# Shaping a minibinder against a Pseudomonas Rieske protein

The target is a Rieske (2Fe-2S) protein from Pseudomonas, or possibly one domain of it.

Target sequence: MTGVQLNLCRLDEIPEGGAKALATVINGKQQPLVAMRRGEHVWLYRNCCPHFSVPLDYNPGEFCTYKNQLIMCAHHSAMFRFEDGLCVDGPCAGARLESVPCKIEGDALVMLECNAVIVKVG

The starting 74-residue minibinder: SLSEIQYRFYLQNGRDLLKRVKGQPPSEKFDELKREVEEFIRRMEAGELDEEQAFERFVRMRRRFYEIEKELQQ

The two are predicted to dock like this:
């Protein structure tokens, strides 16, 4: 037993080929998250671009994607693959978004191994 | 072709890139890039670019900016 599992949102709340902003609180610090979706596949990351440690969305909750495959940082357009968070182009090519363990349980996205209070966004 | 979010993203990032180019010391390379970015913004505002065209043009311009910046920092 590693930690508390938390229901973050329904799968259908994540736009097809897009992303949804989420948040949690770990050790008293708000940790912004982003979930990306393509069909029944979902990937969860910390919403922190490795280039300057800023959120990927400039306008909160608005994420630019390309062909349901890449999510782009709004600040300097670093581009990350949905499935592994690898930056394939841009100022931090080769860096990765920080993956957050999760699973789909029924119709919900569930965060795994969480030991903190979770704050849902939206 | 472009969603509202994509449209705002490319315009915002295009205008930001233009500001960054204008902030550089004058050079032939940055002057040429400035004109390319200005044309990109104009075509975005006119609704002339689809998703693939906006992506390809913006990525090319962004790559060029960092290439020039690296060359001039030598």

The target site spans strands and loops. It offers a hydrophobic patch (C64, Y66, L70, M72, M79), hydrogen-bonding groups from A74 to S77, and charges at E62, K67 and D89. The binder meets it with helix 1 (including positions 5 to 20) and helix 3 (including 51 to 70).

All structures and binding changes here are computed predictions, not laboratory measurements. Each round mutates the current lead, the best binder so far, and is compared with it.

## Round 1: R8E, R20L, R62F, Y66R

Q: Binder R8 and R62 form salt bridges with target E62 and D89, respectively, while binder R20 and Y66 graze target H76. Is binding lower or higher after these mutations?

A: Far lower, by prediction, with no reliable placement. Likely causes are charge repulsion at position 8 and the loss of arginine's polar bonds at 62.

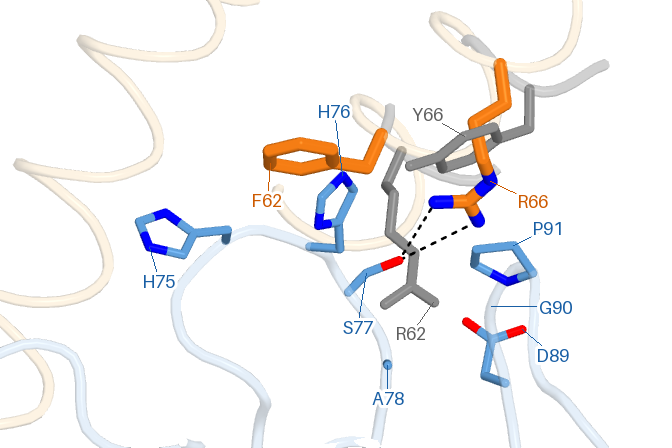
R62F and Y66R near target H76, S77 and D89, with old side chains gray, new ones orange and target residues blue. These views use one predicted model apiece and draw its polar contacts as dashes; the text counts only contacts that most of the models share.

## Round 2: E52W, F55L, R62Y, R63N

Q: Binder E52 pairs with target K67, F55 covers the hydrophobic patch, and R62 and R63 pair with target D89. Is this variant worth pursuing?

A: No, predicted binding is much worse and the pose uncertain. Removing helix 3's salt bridges probably contributes.

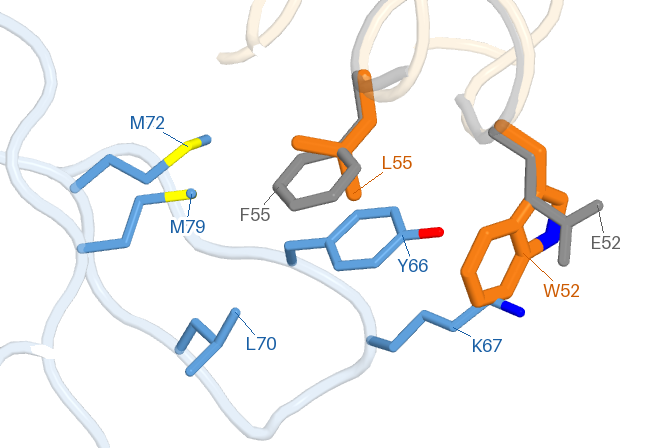
F55L and E52W, overlaid on the earlier pose, near target Y66, K67 and M79.

## Round 3: Q12M, N13L, E52M, R62W

Q: Binder Q12 rests on target Y58, N13 and R62 hydrogen-bond to target S77, and E52 pairs with target K67. Does the variant gain or lose affinity?

A: It loses heavily in predicted affinity and finds no convincing pose. Greasier side chains seem to be poor substitutes for these polar ones.

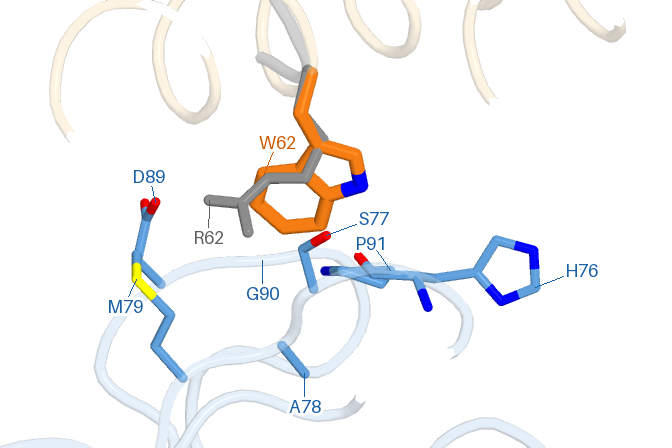
R62W, overlaid on the earlier pose, near target S77 and D89.

## Round 4: R20K, E51Q, F58M, R62I

Q: Binder R20 skims target H76, E51 bonds to the target's K67 backbone, and F58 and R62 lie against target S77. How do these mutations look for binding?

A: Very poor in the prediction, with no dependable pose. Isoleucine cannot make R62's polar bonds, though the other mutations may matter too.

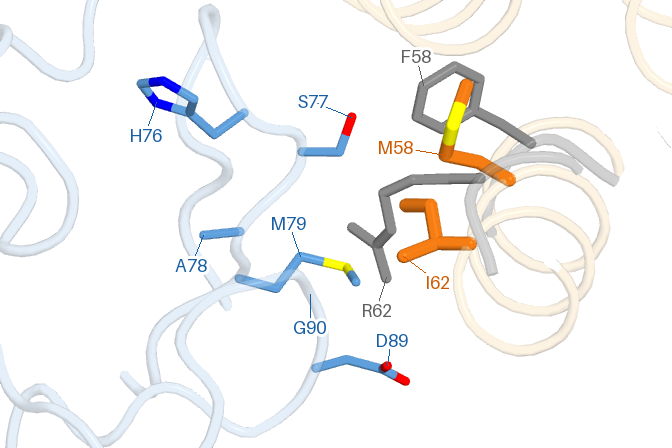
R62I and F58M near target S77, M79 and D89.

## Round 5: E51K, F55K

Q: Binder E51 touches target Y66 and K67, and F55 sits on target Y66, L70, M72 and M79. Is binding lower or higher with lysines here?

A: Predicted binding is much lower, and the placement is unresolved. Burying a charge in the hydrophobic patch is probably costly, and target K67 may repel the lysines.

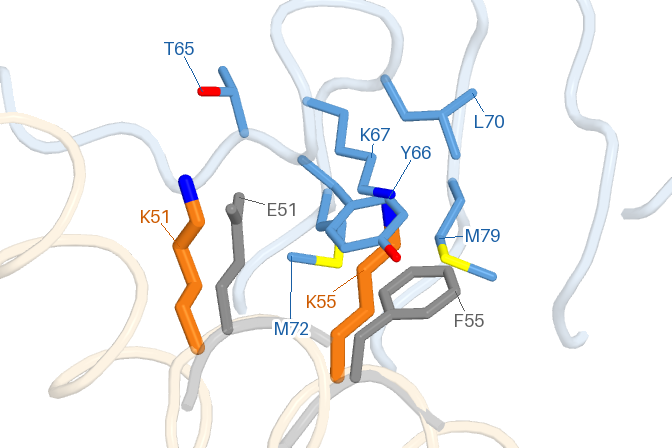
F55K and E51K, overlaid on the earlier pose, near target Y66, K67 and L70.

## Round 6: R8N, F58L

Q: Binder R8 pairs with target E62, and F58 leans on target S77. Is this variant worth pursuing?

A: Not for binding, which is computed as essentially unchanged, so the lead stays. N8 loses the salt bridge, L58 keeps its contact, and binder Y10 and R20 settle against target C64 and H76. The bridge may be dispensable, or the new contacts may compensate.

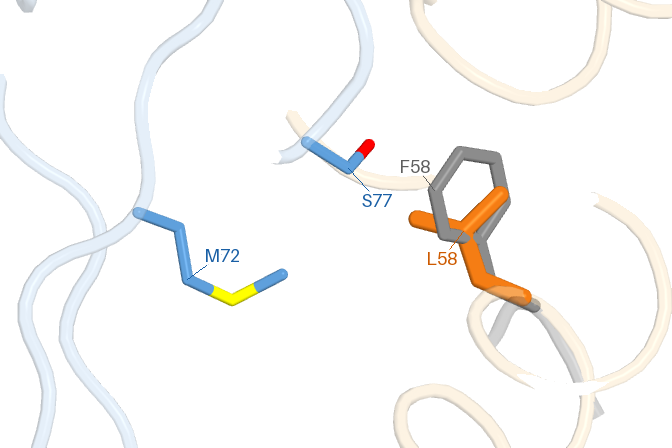
F58L near target M72 and S77.

## Round 7: R8N, Q12M, F55Y, R62S

Q: Binder R8, Q12 and R62 meet target E62, Y58 and D89, respectively, and F55 covers the patch. Is affinity gained or lost?

A: A large loss is predicted. M12 still meets target Y58, but Y55 misses target M72 and N8 has no steady partner. S62 bonds to target S77 without reaching D89, a plausible part of the cost.

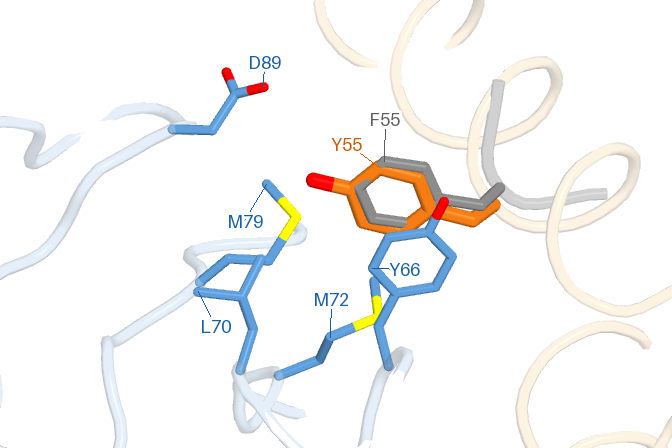
F55Y near target Y66, L70, M72 and M79.

## Round 8: Q12R, N13Q

Q: Binder Q12 rests on target Y58, and N13 hydrogen-bonds to target S77. How does this pair look for binding?

A: Promising: predicted binding improves, and this becomes the current lead. R12 stays on target Y58, both new residues bond to the target's A74 backbone, and binder R62 adds a bond to target S77. The longer side chains probably reach the backbone more easily, though their contributions cannot be separated.

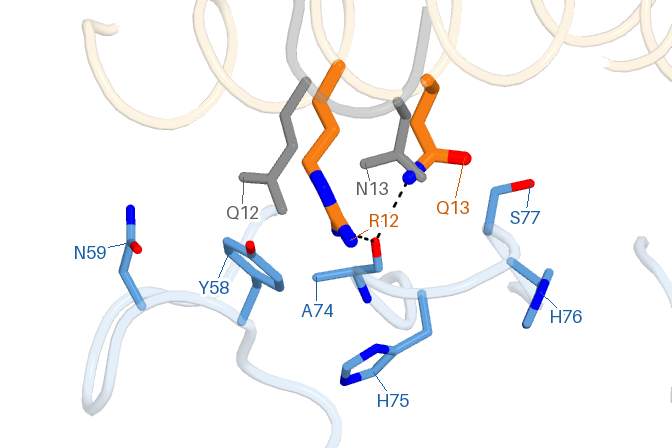
N13Q and Q12R near target Y58, A74 and S77.

## Round 9: R12F, F55V, F58H, R62L

Q: Binder R12 bonds to target A74, F55 covers the patch, and F58 and R62 contact target S77. Is binding lower or higher afterward?

A: Far lower, as modelled, with no trustworthy pose. F12 and L62 lack side-chain hydrogen-bond donors, and valine probably underfills the patch.

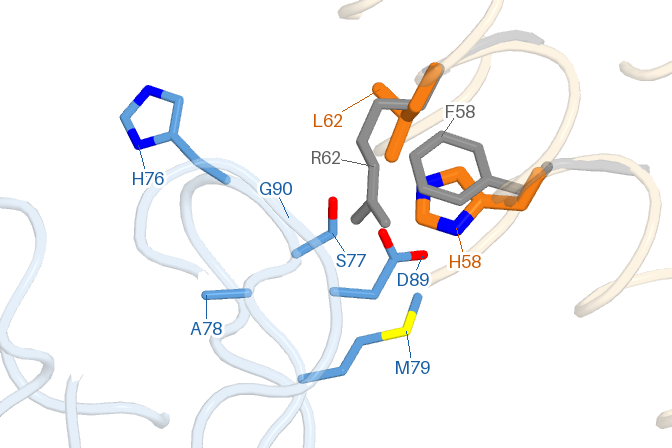
R62L and F58H, overlaid on the earlier pose, near target S77 and D89.

## Round 10: I5V, E67R

Q: Binder I5 touches target E62 and C64, while E67 has no lasting contact. Is this variant worth pursuing?

A: Not for binding; the prediction is about the same, and the lead stays. V5 keeps only target E62, and R67 finds no partner. Position 5 apparently tolerates a small trim.

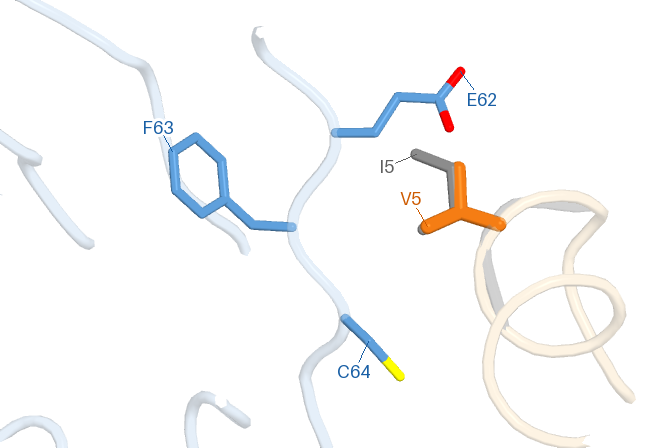
I5V near target E62, F63 and C64.

## Round 11: F9W, R12G, E52D, R62N

Q: Binder F9 nestles among target C64, M72, A74 and S77, while R12, E52 and R62 engage target A74, K67 and D89, respectively. Does affinity rise or fall?

A: Predicted affinity falls. W9 keeps most of the packing and D52 the salt bridge, but G12 loses contact and N62 bonds to the target's H76 backbone instead. The missing arginines may explain the drop.

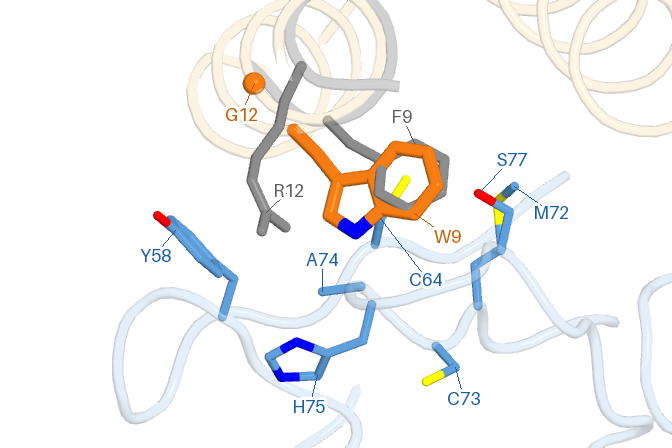
F9W and R12G near target Y58, M72 and A74.

## Round 12: F9Y, F55A

Q: Binder F9 and F55 both press on the patch, sharing target M72. How do these mutations look for binding?

A: Poor; modelled binding deteriorates sharply. Y9 adds a bond to the target's C73 backbone, but A55 reaches only target Y66. Lost hydrophobic packing probably outweighs the new bond.

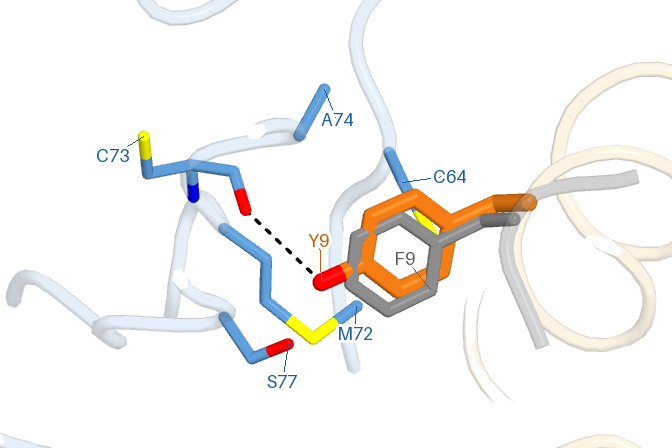
F9Y near target C64, M72 and C73.

## Round 13: I5W, E51Q

Q: Binder I5 touches target E62 and C64, and E51 contacts target Y66 and K67. Is binding lower or higher afterward?

A: Much lower, by prediction. W5 adds target F63, Q51 switches to the target's T65 backbone, and binder Q6 loses target C64 and T65. Either mutation might be shifting the binder from its seat.

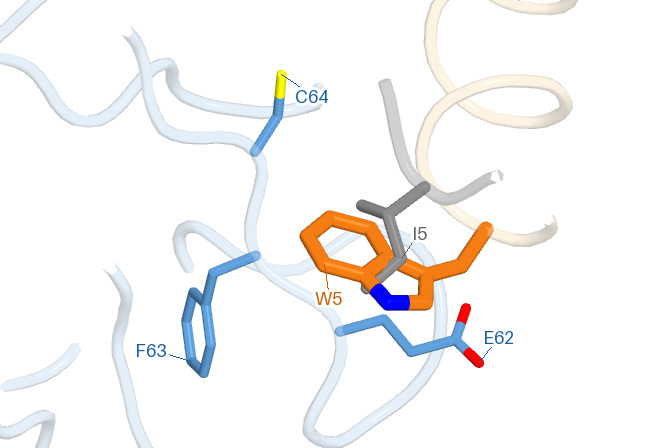
I5W near target E62, F63 and C64.

## Round 14: R8M, Y10E, F58L, R62E

Q: Binder R8 and R62 pair with target E62 and D89, Y10 brushes target Y66 and M72, and F58 meets target S77. Is this variant worth pursuing?

A: No, it is expected to bind far worse, and its pose is uncertain. Glutamate at binder position 62 probably repels target D89.

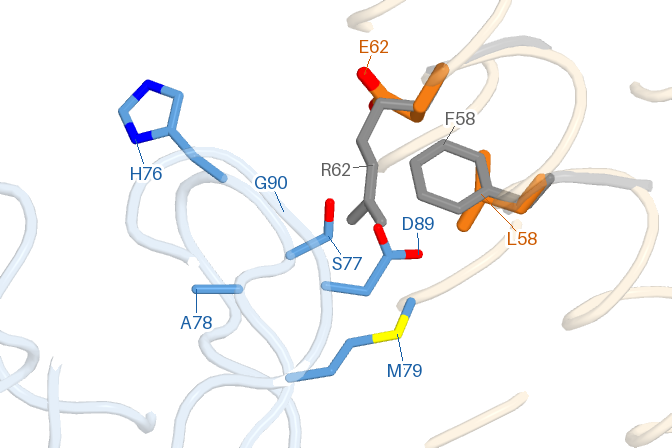
R62E and F58L, overlaid on the earlier pose, near target S77 and D89.

## Round 15: I5H, Q13K, F55W, R62H

Q: Binder I5 touches target E62 and C64, Q13 bonds to target A74, F55 covers the patch, and R62 holds target S77 and D89. Is affinity gained or lost?

A: Predicted affinity drops steeply. W55 spreads onto target C64 and T65, and K13 adds a bond to target S77. However, H5 loses target C64, H62 lacks the salt bridge and binder Q6 lets go, which may outweigh those gains.

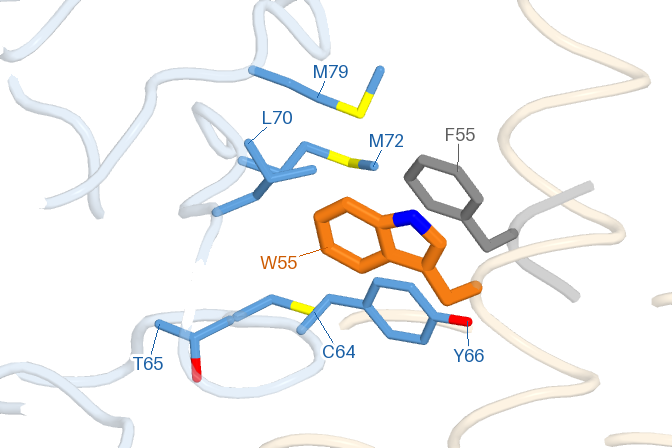
F55W near target C64, T65, Y66 and M79.

## Round 16: F9E, R62Q

Q: Binder F9 lies against target C64, M72, A74 and S77, and R62 holds target S77 and D89. How does this pair look for binding?

A: Very poor, as computed. E9 keeps only target C64, and Q62 hardly reaches the target. Charge on a hydrophobic surface and the lost salt bridge are both plausible causes.

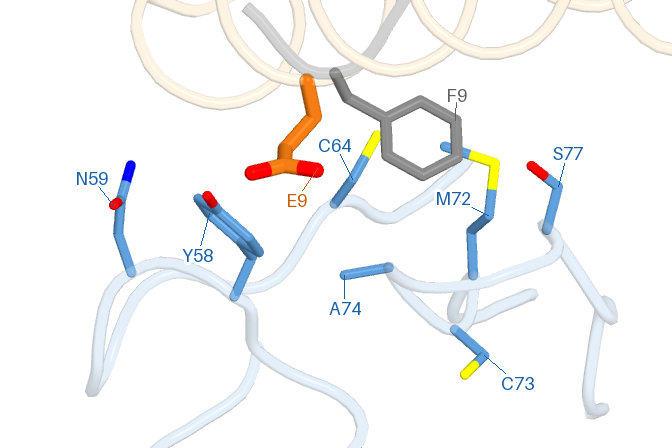
F9E near target C64, M72 and A74.

## Round 17: R8L, Q13N, F55Y, R63K

Q: Binder R8 and R63 pair with target E62 and D89, Q13 bonds to target A74, and F55 covers the patch. Is binding lower or higher afterward?

A: Far lower in the prediction. Y55 keeps the patch contacts and N13 returns to target S77, but L8 and K63 have no steady partners. Several polar losses may add up.

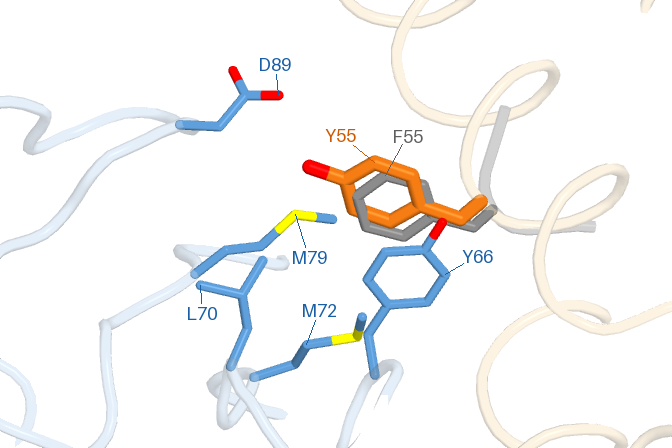
F55Y near target Y66, L70, M72 and M79.

## Round 18: I5F, F9Y, Y10P, R63I

Q: Binder I5 and F9 share target C64, Y10 grazes target Y66 and M72, and R63 pairs with target D89. Is this variant worth pursuing?

A: No, modelled binding is much worse, with no clear placement. Proline may disrupt helix 1, compounding the loss of R63's charge.

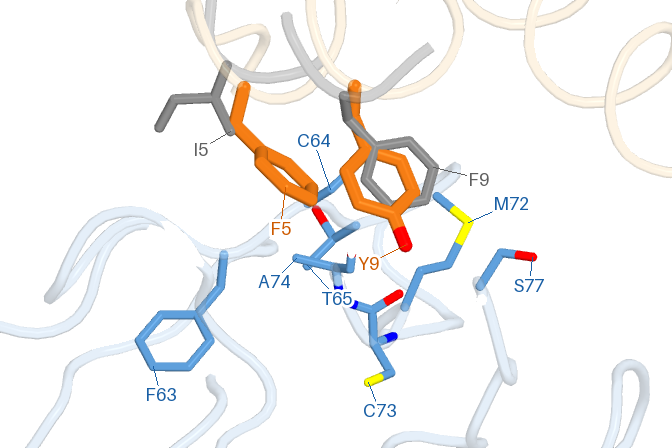
F9Y and I5F, overlaid on the earlier pose, near target F63, C64 and M72.

## Round 19: F9M, D16K, E67R, K70R

Q: Binder F9 contacts target C64, M72, A74 and S77, while binder D16, E67 and K70 have no stable target partners. Does the variant gain or lose affinity?

A: It gains predicted affinity and becomes the current lead. M9 keeps target C64, M72 and A74, K16 bonds to the target's H75 backbone, and R67 and R70 remain unengaged. Binder Y10 gains contact with target M72 as F55 loses it. Flexible packing, the new bond or added positive charge could each contribute.

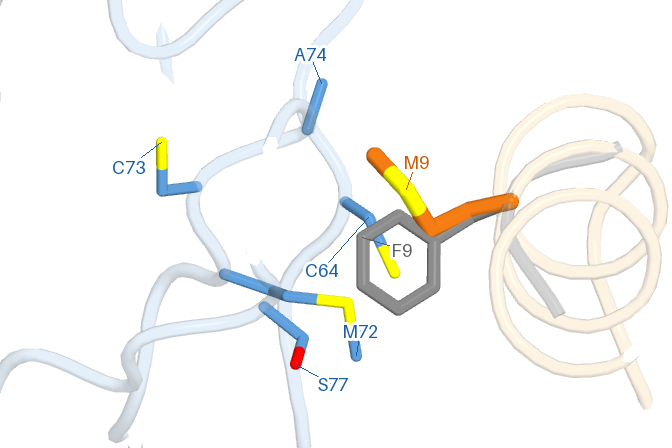
F9M near target C64, M72 and A74.

## What this target wants from a binder

The best design comes from round 19 and carries F9M, Q12R, N13Q, D16K, E67R and K70R. It is predicted to bind far better than the start, with a confidently modelled interface.

Final sequence: SLSEIQYRMYLRQGRKLLKRVKGQPPSEKFDELKREVEEFIRRMEAGELDEEQAFERFVRMRRRFYRIERELQQ

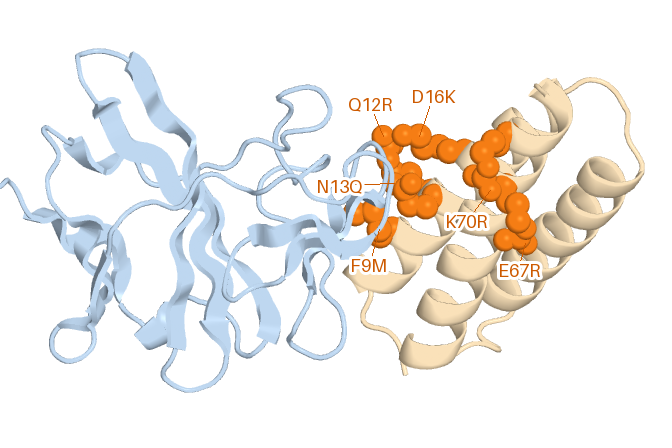
The final complex, with the target pale blue, the binder pale orange and side chains that differ from the start as orange spheres.

On binder helix 3, the predictions favor phenylalanine at 55 over the hydrophobic patch and arginine at 62 to hold target S77 and D89. They also favor keeping binder R63 beside target D89, and binder E51 and E52 beside target K67. Every variant altering these positions fares worse, although none changes one alone.

On helix 1, they favor a modest aliphatic residue at 5, glutamine at 6 for the target's T65 backbone, and methionine or phenylalanine at 9. Long hydrogen-bond donors at 12, 13 and 16 suit the target's A74 and H75 backbone. Binder positions 8 and 58 appear to allow some variation.

The predictions argue against charges at binder positions 9 and 55, shrinking F55, proline within helix 1, and trading the salt bridges to target D89 for hydrophobic bulk.